How does a binder grip a surface that is mostly loop, where greasy side chains sit beside polar and charged ones? That is the problem posed by this site on a HicA family toxin from Candidatus Accumulibacter. Every structure and outcome here is computed by a model, and no binding was measured.

The target sequence is: MTPPTVSNVEKFAKLRRALADMAGSANTSSRGFAALLREFGFCLRPPGGTGHVVVTHPAFMLGPDDEANYNGEHGKGNAIKRPYIKKFLKLVDSNKEALEGYLK

The starting binder, a nanobody, is: QVQLQESGGGLVQAGGSLTLSCAVSGLTSDDFAMGWFRQAPGKEREFVAAINWQYGKTYYTDSVKGRFTISRDNAKNTVFLQMNSLKPEDTAVYYCAALDVRRSPYWTRPEEYAYWGQGTQVTVSS

Predicted structure:
């Protein structure tokens, strides 16, 4: 008897779990966070002079209370501040249906 | 070139309904969001509703939720705004606009929209 395979798990749910785990971690690397956002399908624009990375997604857009950026802490320690990660967790939850349609 | 043309505006009594249309031409990809904005005399242009062209996700400002419905017909290259239960405060010029979703995530911000129609007047009388 084998356990349920990965095919029984939706891709959104897997990626959301990984993002939630990062939100609970004290030491999430900028590279790891960016990689997870790209797995969701986010496009990351390189930071200008402020260090902030602007993020877009082809399947949904942001309302007035949402922010789609984070500070990548250019040239310094590579940890992403936990509030940025929590912001993106709320963002993906608010757009779950669009992301599930995109990720299949 | 992308061109947007609104139609369907007019005079309607409070409590009435009206459907706005926005004919879209010149699109070369599906990577657009379509928005409706409105501007009353002496007021700033404000977000009303938006729809992602390819994926169909919709967004509304709070004051129109439950009363207005944005939709699209990709075969006719047309975006619609169905307005029900109209109120005098809905009186405004309504604009159709298009935003490249790869360039901006902020669909409630009029400055992020690259293409605009000329507008259609909606007047709601009491």

Residues are numbered sequentially along each chain, without an antibody numbering scheme. Each design is compared with the parent sequence, the best so far. At the outset, the model cannot place the binder on the target with confidence.

Would ordering Y55E, in the binder's CDR2, give a better binder?

Result: No, a worse one is predicted. An aromatic ring becomes a negative charge, but neither version docks reliably, so contacts cannot explain the decline.

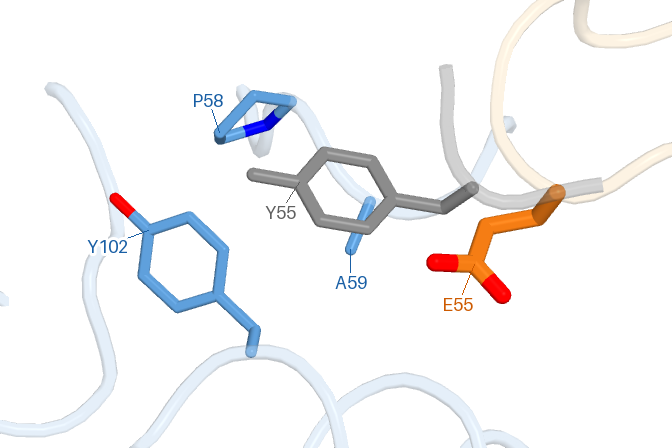
Y55E near target P58, A59 and Y102, with the old side chain gray, the new one orange and target residues blue. The close-ups each come from a single predicted structure, whose polar contacts are dashed; the discussion ignores those that don't recur across predictions.

Is P105G, in CDR3, worth making?

Result: Not for binding; little change is expected. Glycine should loosen the loop, yet the placement stays uncertain. The parent sequence keeps proline.

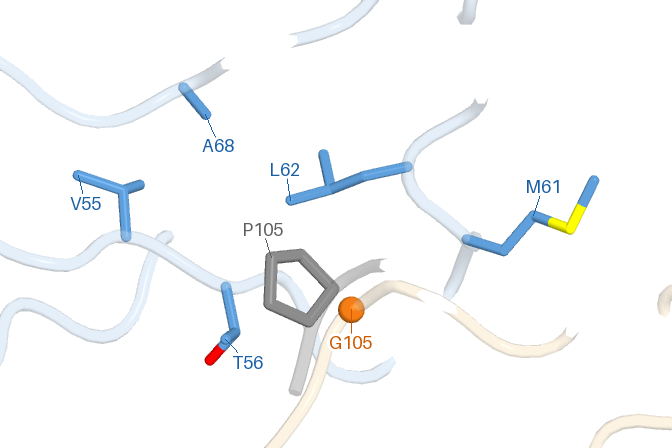
P105G with target V55, T56, M61, L62 and A68.

Does Y59R, in CDR2, cost anything in binding?

Result: Yes, a loss is predicted. A flexible cation replaces the ring, and there is still no dependable interface to interpret.

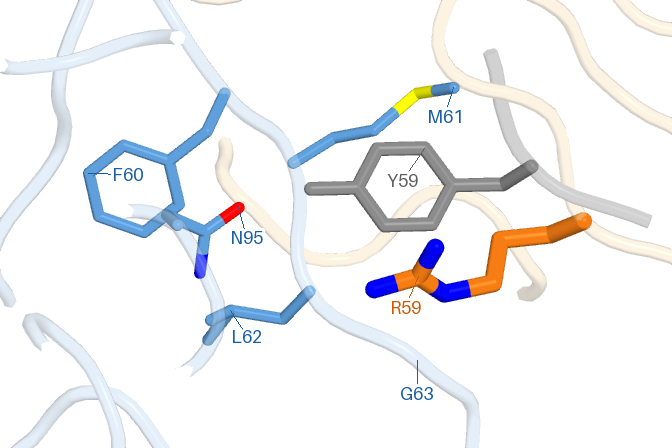
Y59R with target F60, M61, L62, G63 and N95.

Would Y59E in CDR2, together with Y106I in CDR3, make a better binder?

Result: No, the pair is predicted to be worse. The docking remains unsettled, and neither tyrosine replacement can be blamed individually.

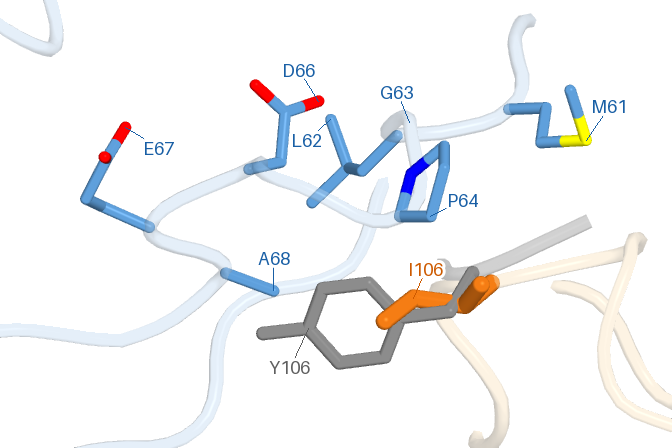
Y106I with target M61 through P64 and D66 through A68.

Is A33W, in CDR1, worth trying?

Result: Probably not; binding is predicted to fall. Tryptophan needs far more room than alanine, though without a trustworthy complex, crowding is only a guess.

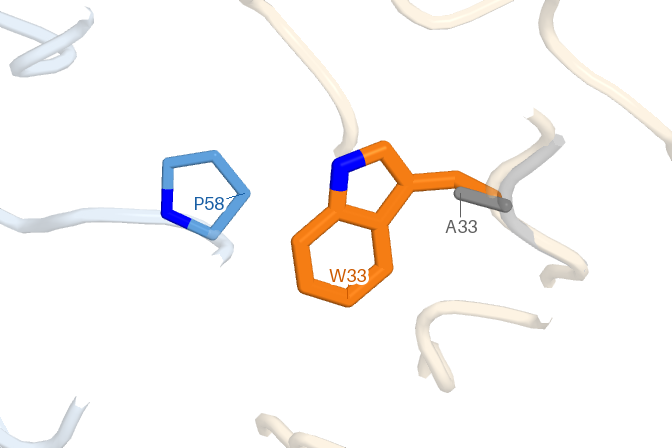
A33W near target P58, with the old binder laid onto the new pose.

Does Y59W, in CDR2, give up any binding?

Result: Yes, the model predicts a loss, again without a reliable placement. Keeping an aromatic ring is apparently not enough to replace this tyrosine.

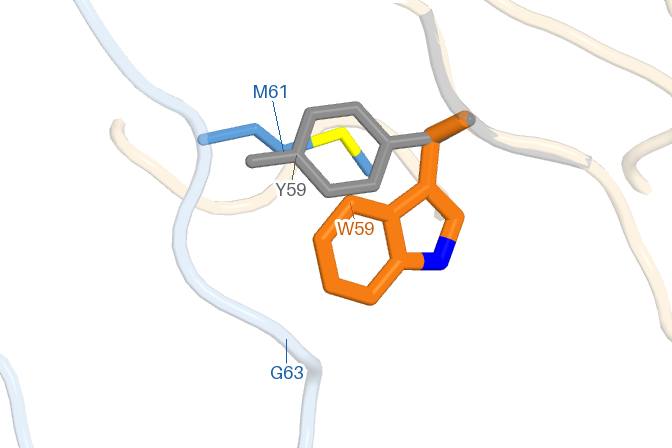
Y59W near target M61 and G63, with the old binder laid onto the new pose.

Would ordering Y55S, in CDR2, improve on the parent sequence?

Result: Yes, a better binder is predicted, and a credible interface appears. The serine rests against target A59 and hydrogen-bonds to its backbone. Since glutamate fared worse than tyrosine here, the position seems to suit a small, neutral side chain that can approach closely. Y55S joins the parent sequence.

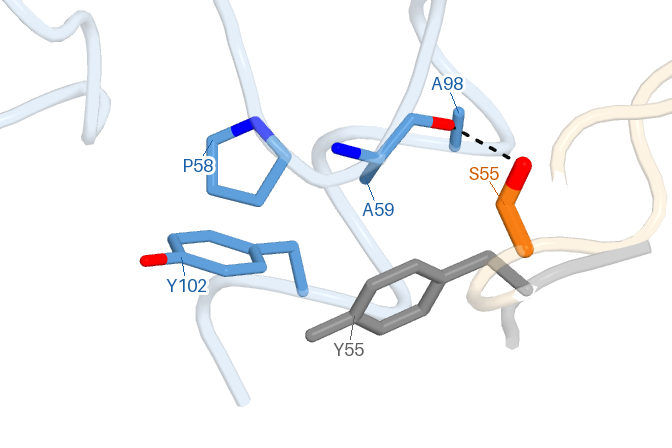
Y55S with target P58, A59, A98 and Y102.

Is V101Y, in CDR3, worth making?

Result: Probably not; binding is predicted to fall sharply. The valine nestles against target P58 and M61, whereas with tyrosine the model no longer finds a convincing fit. The ring is probably too large for this nonpolar spot.

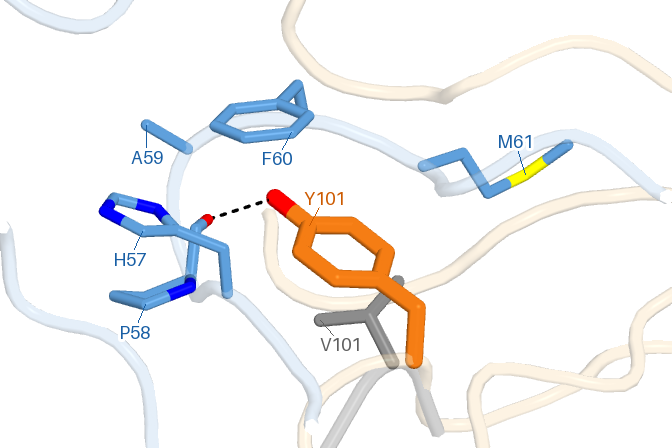
V101Y with target H57 through M61.

Does W107Y, in CDR3, cost any binding?

Result: No, a gain is predicted. The tryptophan covers target M61 through P64 and hydrogen-bonds to the L62 backbone. Tyrosine gives up P64, keeps the other neighbours and bonds to L62 through its own main chain. Binder P105 also gains a main-chain bond with target L62 while leaving target V54. The smaller ring may let the two backbones pair more closely. W107Y is carried forward.

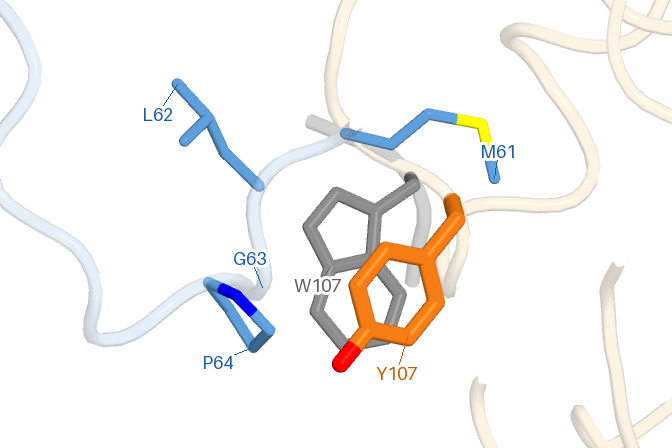
W107Y with target M61, L62, G63 and P64.

Would N52M, in CDR2, give a better binder?

Result: No, a much worse one is predicted. The asparagine touches target A59 and hydrogen-bonds to the backbone of target P58. Methionine spreads across target P58 through M61 but cannot supply that bond.

The surroundings shift too. Binder K57 and V101 gain hydrogen bonds to target N95 and T56 respectively, and binder P105 returns to target V54. However, P105 loses its bond with target L62, binder A33 leaves target M61, and binder S55 leaves target A98. Extra greasy contact seems a poor trade for a well-placed polar anchor.

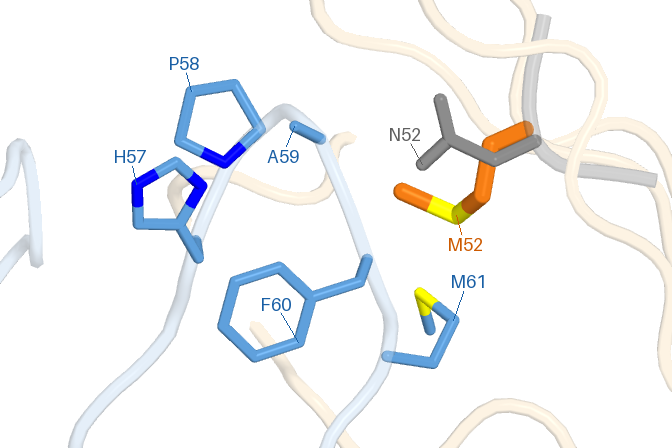
N52M with target H57 through M61.

Is R102L, in CDR3, worthwhile?

Result: Probably, yes; a gain in binding is predicted. The arginine only grazes target R45 and T56. Leucine settles against target C43 and P58, and its main chain hydrogen-bonds to target T56. It likely helps by covering nonpolar surface and removing a positive charge near the target's own arginine. R102L enters the parent sequence.

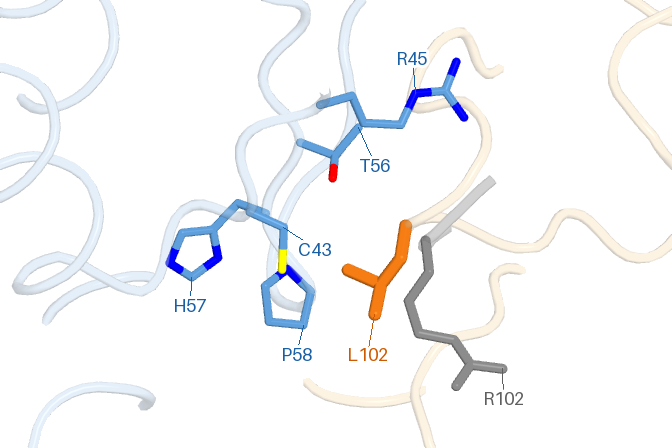
R102L with target C43, R45, T56, H57 and P58.

Does R103Y, in CDR3, cost anything?

Result: No cost; predicted binding holds about level. Both residues hydrogen-bond to target R45 through their main chain, which may be why the side chain matters little. The parent sequence is unchanged.

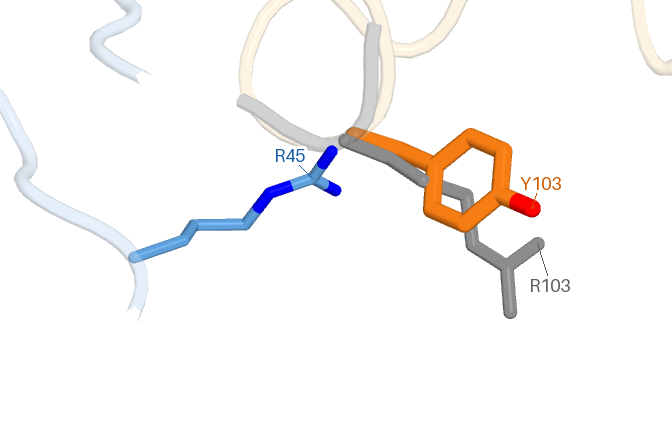
R103Y with target R45.

Would ordering R103T and Y106R together, both in CDR3, give a better binder?

Result: Yes, the pair is predicted to bind better. Threonine loses the bond to target R45 and merely brushes it. At binder position 106, arginine keeps the tyrosine's contact with target L62 and adds hydrogen bonds to the backbone of target G63 and D66. Binder K57 also gains bonds to target N95 and the S94 backbone. Arginine is well suited to reaching backbone carbonyls, but this design cannot divide the credit between the mutations. Both are kept.

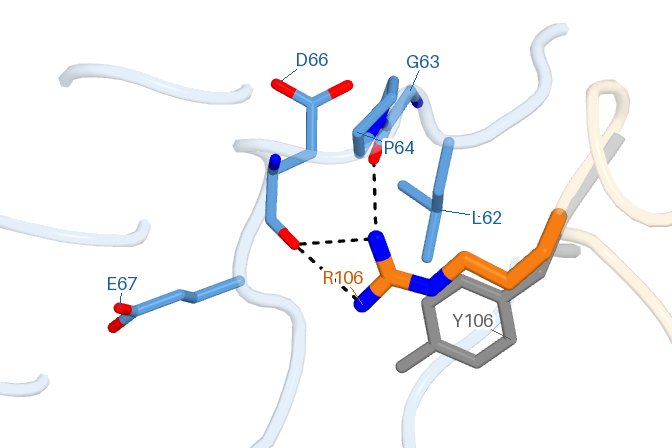
Y106R with target L62, G63, P64, D66 and E67.

Is it worth combining Y59L in CDR2 with V101D in CDR3?

Result: Probably not; a steep fall in binding is predicted, and the docking becomes unreliable. In the parent sequence, binder Y59 lies against target M61 and hydrogen-bonds to its backbone, while binder V101 touches target P58 and M61. Leucine lacks the hydroxyl, and aspartate brings charge to a greasy patch. Either or both could be responsible.

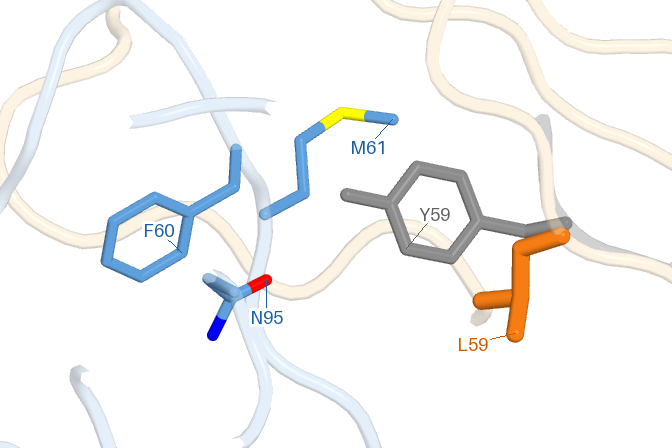
Y59L near target F60, M61 and N95, with the variant laid onto the earlier design's pose.

Does R106T, in CDR3, cost any binding?

Result: Yes, binding is predicted to weaken. Threonine only skims target L62 and loses the arginine's bonds to the backbone of target G63 and D66. This suggests that arginine's reach is useful in its own right, so it stays.

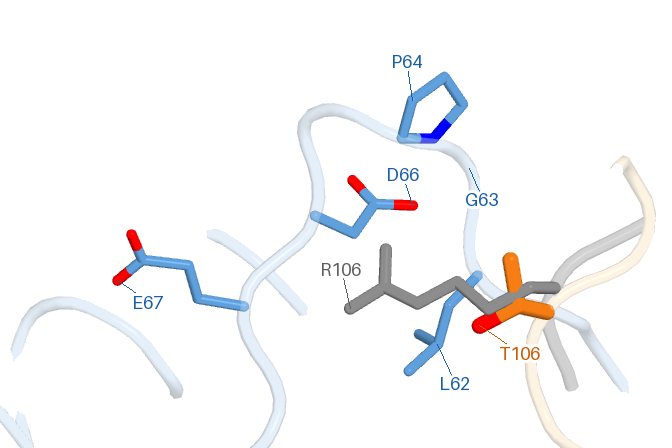
R106T with target L62, G63, P64, D66 and E67.

Would K57T, in CDR2, give a better binder?

Result: No, a far worse one is predicted. The lysine hydrogen-bonds to N95 and the S94 backbone on a target helix. Threonine, apparently too short to reach them, makes only glancing contact with target A59 and A98.

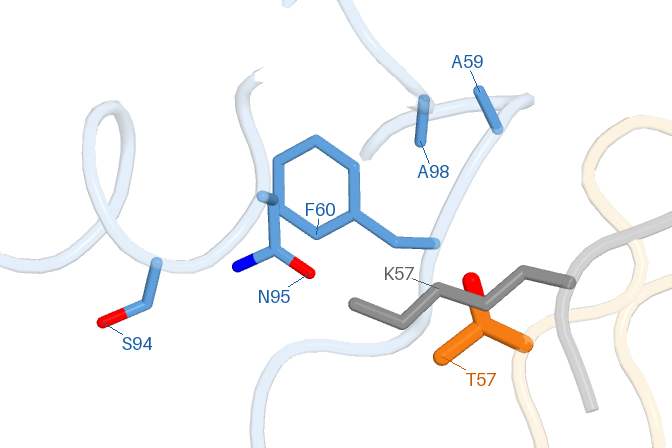
K57T with target A59, F60, S94, N95 and A98.

The best design overall carries Y55S, R102L, R103T, Y106R and W107Y. It is predicted to bind far better than the start, with a confidently modelled interface.

Its sequence is: QVQLQESGGGLVQAGGSLTLSCAVSGLTSDDFAMGWFRQAPGKEREFVAAINWQSGKTYYTDSVKGRFTISRDNAKNTVFLQMNSLKPEDTAVYYCAALDVLTSPRYTRPEEYAYWGQGTQVTVSS

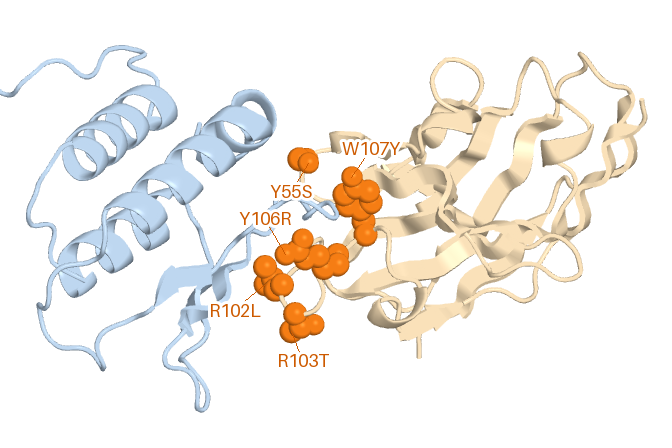
The final complex, with the target pale blue, the binder pale orange and side chains that differ from the start as orange spheres.

What does this target want? The predictions favor a binder that hydrogen-bonds along the backbone of the target loop from P58 to D66. In the binder's CDR2, that means compact polar residues at N52 and S55, with tyrosine at 59. In CDR3, P105 pairs with the target backbone, and R106 supplies a long hydrogen-bond donor. Binder K57 needs similar reach to meet the target helix.

On the nonpolar surface around target C43, P58, M61 and L62, the predictions favor moderate size: valine at binder 101, leucine at 102 and tyrosine over tryptophan at 107. Binder position 103 appears tolerant. They argue against added bulk at binder 33 or 101, glutamate at 55, methionine at 52, arginine or tryptophan at 59, and shortening 57 or 106 to threonine.